The site on this Bacteroidaceae HicA family toxin, part of a type II toxin-antitoxin system, posed a mixed chemical problem. A nanobody had to cover strands bearing both hydrophobic and polar side chains while accommodating aspartates, which are costly to bury without a partner. Every structure and outcome here was computed, and no affinity was measured.

Target: MILIFVSLRRGSSVLHNFFVKLLKRKEAGVKYNELERLLKKAGCKLVDDGGRHPTWFSPKTGKHFQTSHHKSEEVKPGTLKSIKRDAGID

Starting nanobody: QVQLQESGGGLVQAGGSLRLSCAASGNTFSIFMTGWYRQAPGKEREFVAAITSRGRTNYADSVKGRFTISRDNAKNTVYLQMNSLKPEDTAVYYCASNNQKYWGQGTQVTVSS

Computed backbone of the complex, before any changes:
């Protein structure tokens, strides 16, 4: 019995980048863990991962903003719009 | 409501030091971060440094290694220690809290050659 590990990773990198692009364009239905992926890709830094809310910084805008420790919760549409603006995403 | 008051600005020779203070009053328990911003004549306001209520800091690249932000919780005061000052650091310096929701009046810093 021969155990052969063949990993086909070509499609997963392309799908990840496509998923990030789709998230960037959404105006609703984005969860905080998905938003955090967008923030990292946009060059934002997590400055403080404690306290009542995580605090982020955008080098593009020079602004700080808060997200949520509740990573699976949906970001309210108004909050999502405000965070995208502060982060410098569209 | 939160009120902020800057102090410590002035005229200093290049290579010198100044320490700015930002005293907070009012509902200070609501503050999650305090930052310093500066605006030179004819330029847009720019970020300088920030400190969160838990003491995490971040700096603009132009001031890293020269400026230090700190806080004294007992006095509800945030400090900006500015060392190795350059003429290009000349600006009005503002403190602001909670992502620029609350602003001080500004303090002038002038660095002469």
């Amino acid at each position: 019995m021969i155990l052969i590990f063949v990993s086909l990773r070509r499609g997963s990198s392309v799908l990840h980048n496509f998923f990030v692009k789709l998230l960037k364009r959404k105006e609703a239905g984005v969860k905080y863990n998905e938003l955090e992926r967008l923030l990292k890709k946009a060059g934002c830094k997590l400055v403080d991962d404690g306290g009542r809310h995580p605090t982020w910084f955008s080098p593009k805008t020079g602004k700080h903003f808060q997200t949520s420790h509740h990573k699976s919760e949906e970001v309210k549409p108004g909050t999502l719009k405000s965070i995208k603006r502060d982060a410098g995403i569209d | 409501q939160v009120q902020l008051q800057e102090s410590g600005g002035g005229l200093v020779q290049a290579g010198g030091s100044l320490r700015l203070s930002c005293a907070a009053s009012g509902n200070t328990f609501s503050i999650f971060m305090t930052g310093w911003y500066r605006q030179a004549p004819g330029k847009e306001r720019e970020f300088v440094a920030a400190i969160t209520s838990r003491g995490r800091t971040n700096y603009a690249d132009s001031v890293k290694g020269r400026f230090t932000i700190s806080r004294d919780n007992a006095k509800n005061t945030v400090y900006l220690q500015m060392n190795s000052l350059k003429p290009e650091d000349t600006a009005v310096y503002y403190c602001a809290s909670n992502n620029q929701k609350y602003w001080g009046q500004g303090t002038q810093v002038t660095v002469s050659s």

Numbering is sequential along each chain, and all mutations were in the binder. Initially, its CDR2 (Thr52, Arg54, Arg56, Asn58) gathered around target Val47 and Asp48. Binder Met33, Phe47, Asn58 and Asn99 surrounded target His64, and binder Phe32 lay against target Gln66. This design served as the current lead until a variant displaced it.

Following T52N, predicted binding was far weaker than for the current lead. Thr52 had packed and hydrogen-bonded against target Asp48, whereas the variant had no reliable pose. Asparagine can also donate hydrogen bonds, but its longer reach may not have fitted.

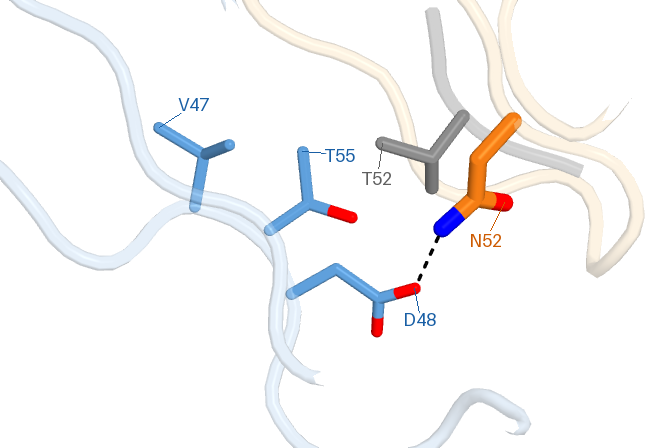
T52N near target Val47, Asp48 and Thr55, with the old side chain gray, the new one orange and target residues blue. Only one of the repeated predictions is pictured each time, with dashes for its possible hydrogen bonds; the description keeps to bonds found in a majority of the models.

With R54L+N58S installed, the nanobody was a much inferior binder in prediction and could not be placed with confidence. The pair removed both Arg54's salt bridge to target Asp48 and the Asn58 side chain that hydrogen-bonded to target His64, so neither could be blamed alone.

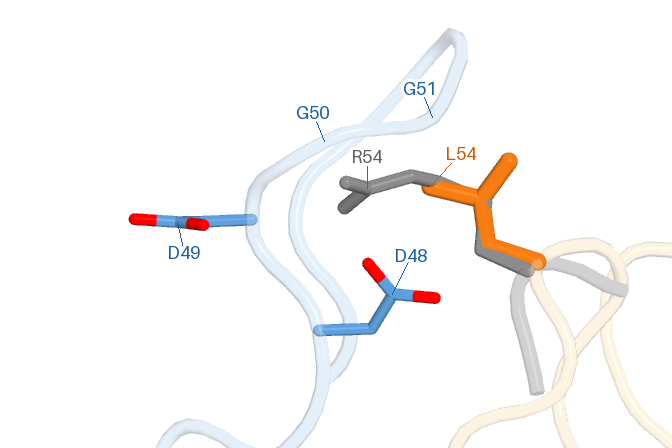
R54L beside target Asp48, Asp49, Gly50 and Gly51.

For R56K, computed affinity increased, and this variant became the current lead. Lysine lay against target Val47 and Asp48 just as arginine had, offering an aliphatic stem and a positive charge. The unchanged contacts did not explain the gain.

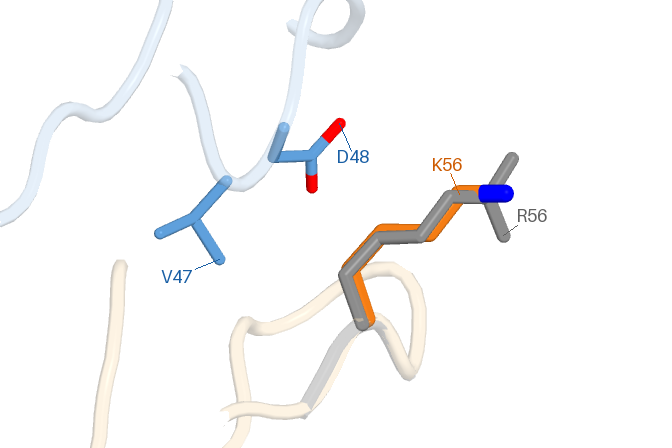
R56K with target Val47 and Asp48.

Were the binder to take on F32W+Q100G, the expected result would be a large loss of binding. Phe32 in CDR1 had rested on target Gln66, and Gln100 in CDR3 had grazed target Gly62 and Lys63; neither replacement held a stable contact. The pose shifted, separating binder Thr52 from target Asp48 and binder Lys56 from target Val47. Glycine may have loosened CDR3, but the two effects were inseparable.

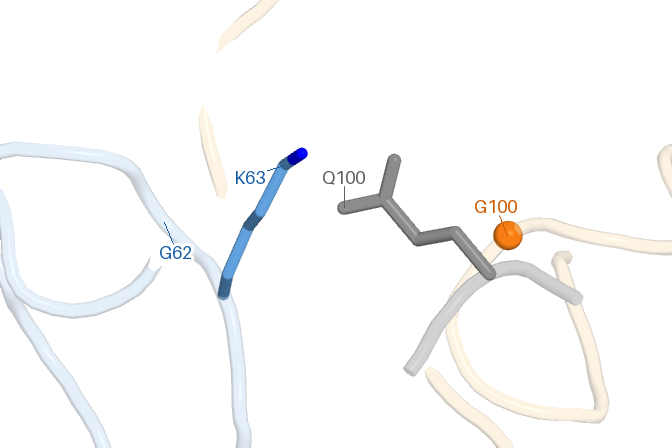
Q100G near target Gly62 and Lys63.

After R54G, the target was predicted to be bound less well. Arginine's salt bridge to target Asp48 and its packing on target Gly50 gave way to a backbone hydrogen bond to Asp48. Binder Phe32 gained target Thr55 and Phe65, and binder Gln100 gained target Lys63, apparently without making up for the lost charge pair.

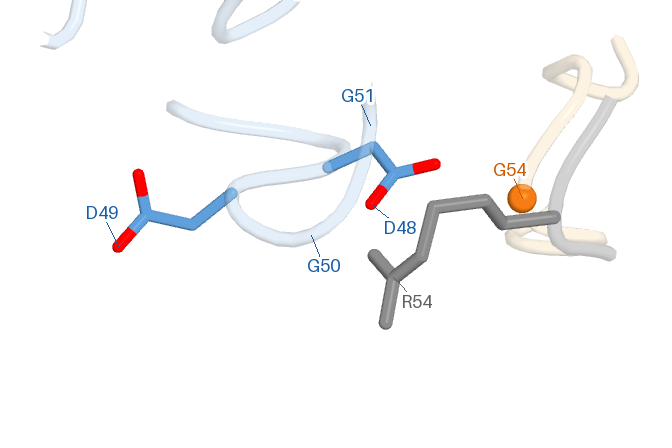
R54G beside target Asp48, Asp49, Gly50 and Gly51.

With M33L in CDR1, the modelled binder was about equivalent, and the current lead was kept. Leucine packed on target His64 as methionine had, suggesting that a similarly sized hydrophobic side chain could do the same job.

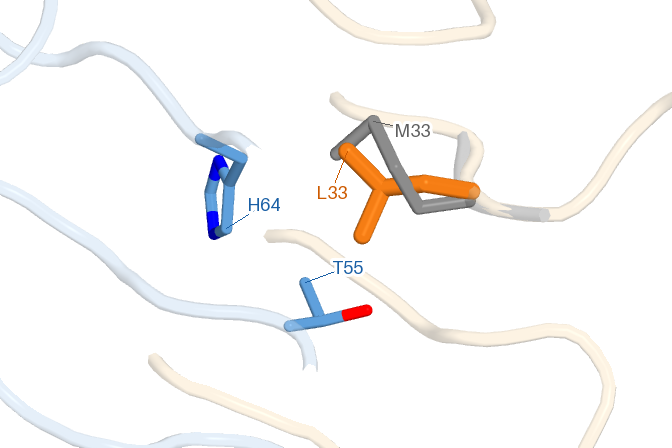
M33L with target Thr55 and His64.

For F32W+K101R, predicted affinity rose, and both mutations were carried forward in the current lead. Where Phe32 had met only target Gln66, Trp32 spread across Thr55, His64, Phe65 and Gln66, and binder Ala50 now reached target His64. Position 101 in CDR3 made no lasting contact with either side chain. The broad indole was a plausible cause, although the pairing left credit uncertain, and tryptophan had not made these contacts alongside Q100G.

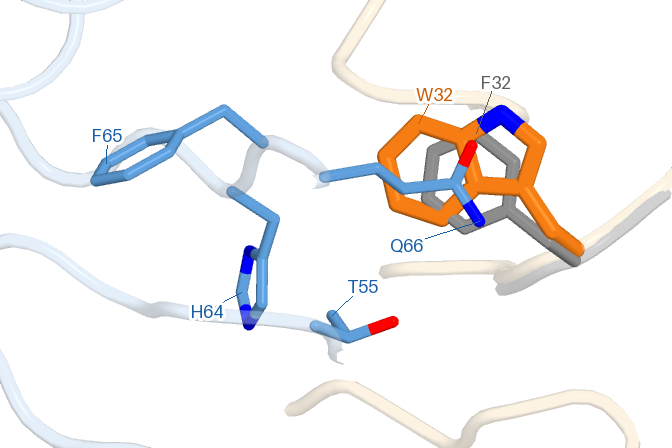
F32W against target Thr55, His64, Phe65 and Gln66.

Were N58K introduced, a large loss of binding would be expected. Asn58 had packed on target Val47 while hydrogen-bonding to His64, and with lysine no dependable pose emerged. A long, charged side chain probably fitted poorly where a short amide had served.

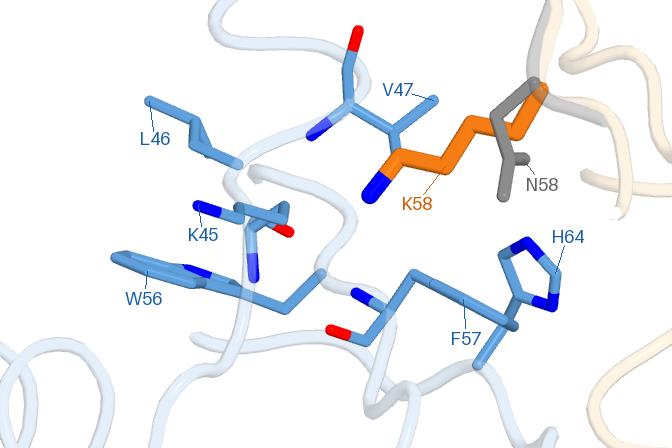
N58K laid onto the earlier design's pose, near target Lys45, Val47, Phe57 and His64.

Following R54W, modelled binding was much poorer, with no trustworthy pose. Tryptophan could not reproduce arginine's charge pair with target Asp48, and its bulk may have been awkward beside the target loop at Gly50.

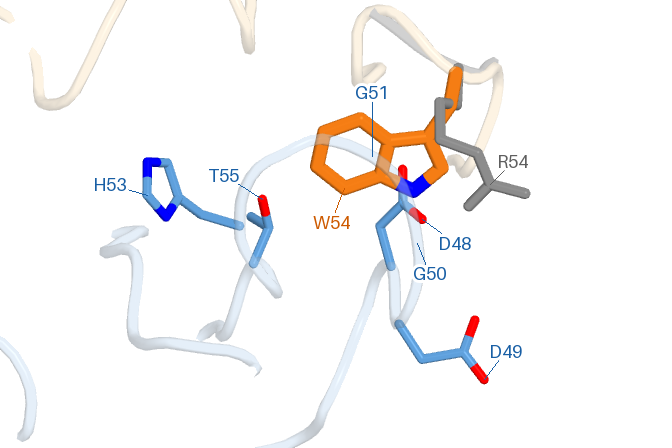
R54W laid onto the earlier design's pose, near target Asp48, Gly50, His53 and Thr55.

With A50V in CDR2, the nanobody was predicted to be a far inferior binder. Valine still touched target His64, but binder Trp32 lost that histidine and binder Lys56 lost target Val47, while binder Arg54 picked up target Gly51. The extra bulk seemed to wedge neighbouring contacts apart.

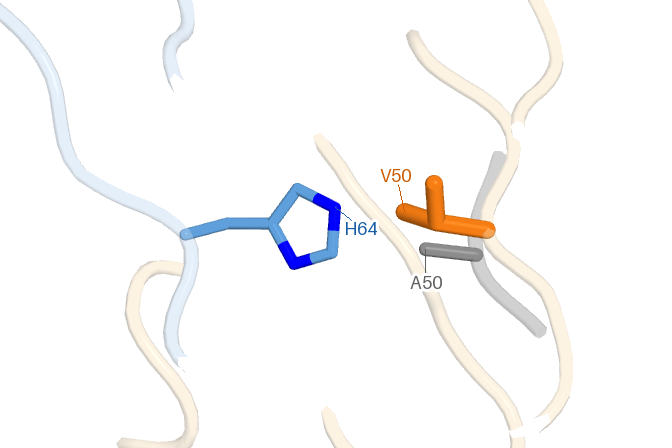
A50V next to target His64.

For T52P+K56R, computed affinity fell sharply and the pose became uncertain. Proline removed the hydroxyl of Thr52, which had hydrogen-bonded to target Asp48 and by then also packed on target Thr55. Restoring arginine at 56, beside target Val47 and Asp48, undid an earlier gain, so both mutations may have contributed.

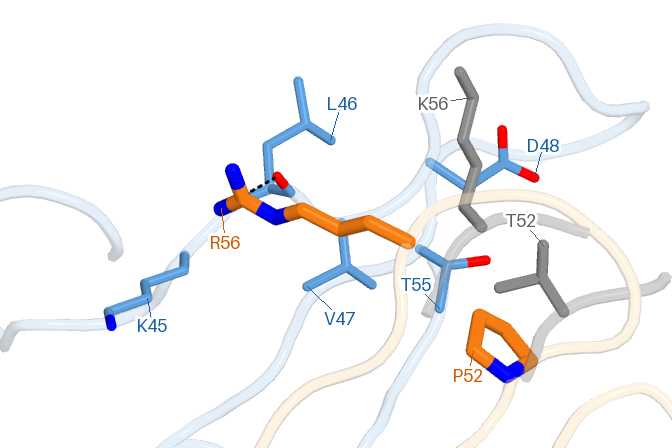
T52P+K56R near target Val47, Asp48 and Thr55.

Were the binder to take on R54L alone, the predicted loss would be large. No convincing pose remained once the salt bridge to target Asp48 was removed. Like tryptophan, leucine did worse than glycine had in an earlier lead, suggesting that hydrophobic bulk beside this carboxylate cost more than an empty space.

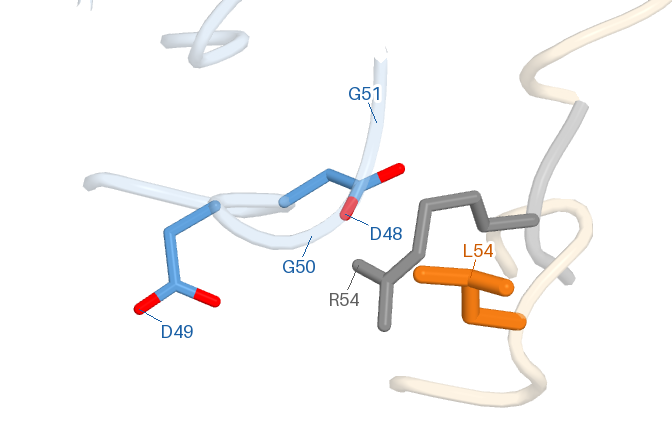
R54L beside target Asp48, Asp49, Gly50 and Gly51.

After K56F, the target was expected to be bound less well. Phenylalanine kept lysine's packing on target Val47 and Asp48, but put a neutral ring beside the acid. Lost charge may have mattered, though charge alone could not explain lysine's advantage over arginine.

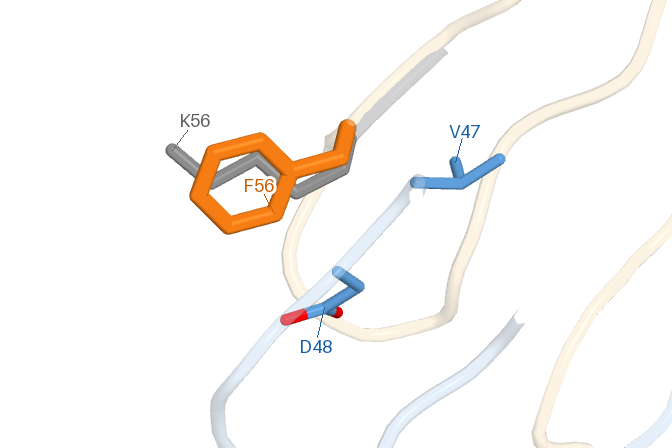
K56F with target Val47 and Asp48.

With N58T in place, the modelled binder was inferior. Threonine retained the hydrogen bond to target His64 but packed on Phe57 instead of Val47. Binder Phe47 gained target Gly62, while binder Ala50 lost target His64 and binder Thr52 lost target Thr55. Keeping the hydrogen bond may explain why the damage was milder than with lysine.

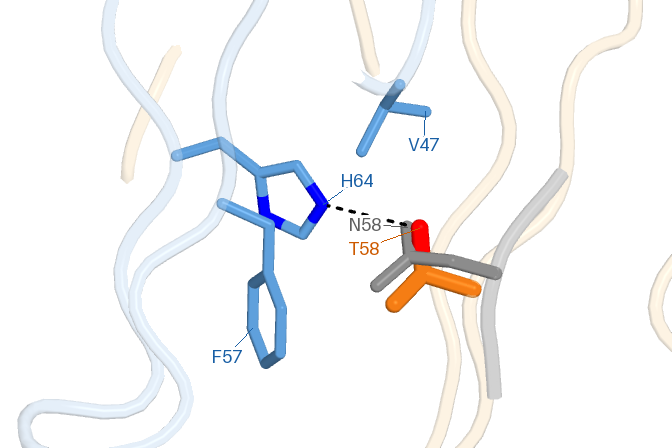
N58T among target Val47, Phe57 and His64.

For A50L+R54K, predicted affinity dropped steeply, leaving no credible pose. Leucine probably crowded target His64, as valine seemed to have done. Lysine kept arginine's charge near target Asp48, but whether it could substitute on its own remained unknown.

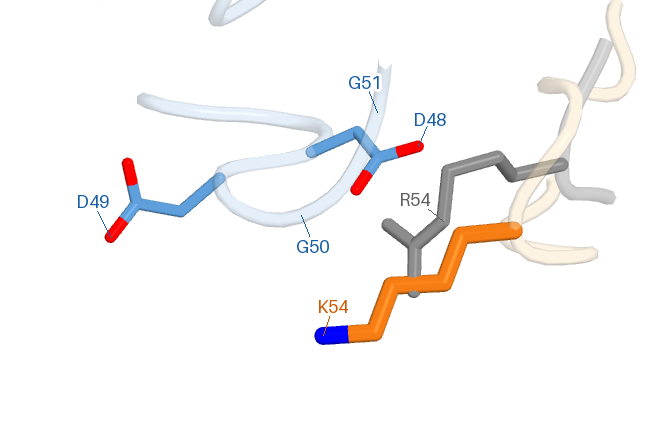
R54K beside target Asp48, Asp49, Gly50 and Gly51.

Were W32Y+K56Q adopted, a large loss of binding would be expected. Tyr32 kept target Thr55 and Gln66 but not His64 or Phe65, and Gln56 kept target Asp48 but not Val47. Binder Asn99 also let go of target His64, and binder Thr52 of target Thr55. New peripheral contacts with target Gly51 and Lys63 apparently did not compensate, and either mutation could have been responsible.

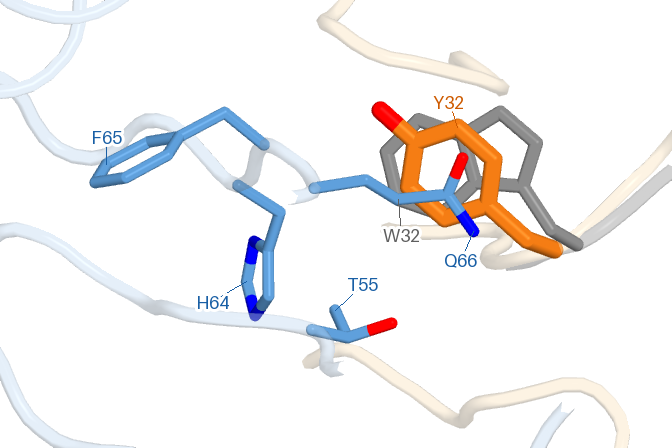
W32Y with target Thr55, His64, Phe65 and Gln66.

Following N58M+N99R, computed binding was far weaker and the binder's placement was unreliable. Both asparagines had hydrogen-bonded to target His64, with Asn99 in CDR3 engaging its backbone as well as target Asp86. Arginine might in principle pair with that aspartate, but the two longer side chains probably disrupted a compact polar network.

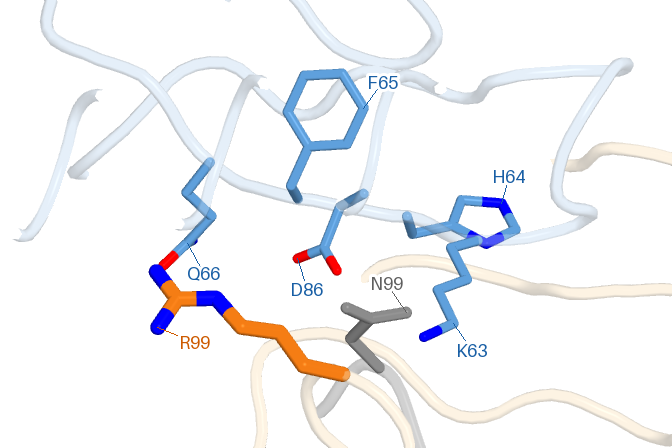
N99R laid onto the earlier design's pose, near target Lys63, His64, Phe65, Gln66 and Asp86.

With M33I+R101K installed, the nanobody was an inferior binder in prediction. Ile33 still met target His64, and position 101 still made no stable contact. However, binder Ala50 and Asn99 lost their packing on target His64, and binder Thr52 left target Thr55. Isoleucine's branching near the backbone may have disturbed this cluster, though the reversion at 101 could also have mattered.

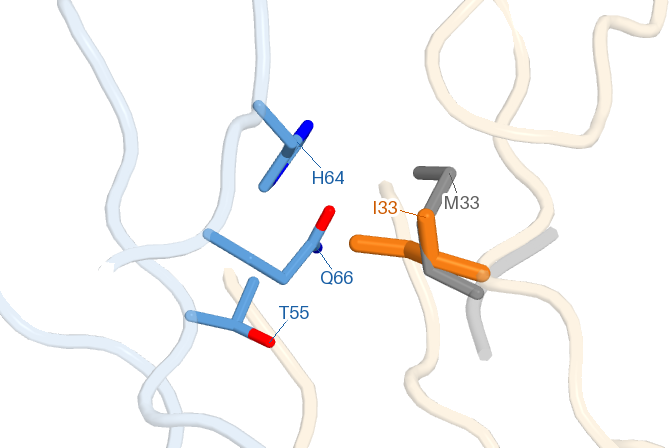
M33I near target Thr55, His64 and Gln66.

For W32H, predicted affinity decreased greatly. Histidine held none of tryptophan's contacts with target Thr55, His64, Phe65 and Gln66. Binder Ala50 lost target His64, and binder Asn99 lost both hydrogen bonds, although binder Tyr37 and Gln100 found target Gly62 and Lys63, respectively. The smaller, more polar ring seemed unable to anchor this patch.

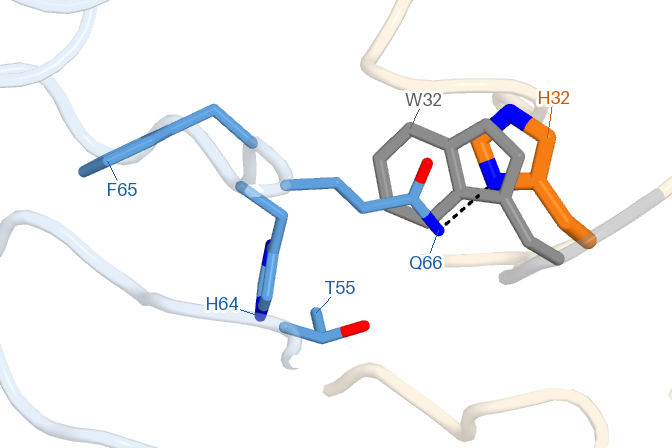
W32H near target Thr55, His64, Phe65 and Gln66.

The best design overall carried F32W+R56K+K101R. It had a confidently modelled interface and was predicted to bind far better than the starting nanobody.

Final nanobody: QVQLQESGGGLVQAGGSLRLSCAASGNTFSIWMTGWYRQAPGKEREFVAAITSRGKTNYADSVKGRFTISRDNAKNTVYLQMNSLKPEDTAVYYCASNNQRYWGQGTQVTVSS

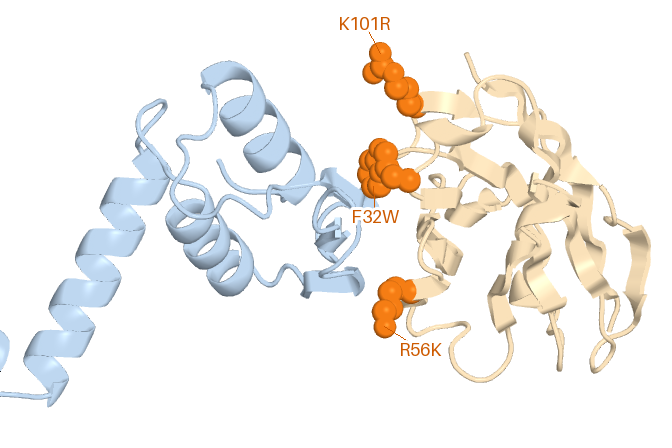
The whole final complex, with the target pale blue, the binder pale orange and side chains differing from the start as orange spheres.

The predictions favored a binder that held the target at two neighbouring patches. Around target Val47 and Asp48, they preferred threonine at binder position 52 for a short hydrogen bond, arginine at 54 for the salt bridge, and lysine at 56. Around target His64, they preferred a broad tryptophan at 32, methionine or leucine at 33, a small alanine at 50 and asparagine at 58. Binder Phe47 and Asn99 completed this patch, and Arg101 was retained without a steady contact, but none of these was tested alone.

The predictions argued against hydrophobic replacements beside target Asp48, extra bulk at binder position 50, smaller rings at 32 and long side chains at 58. They also cautioned against glycine at 100, although it was tried only in combination.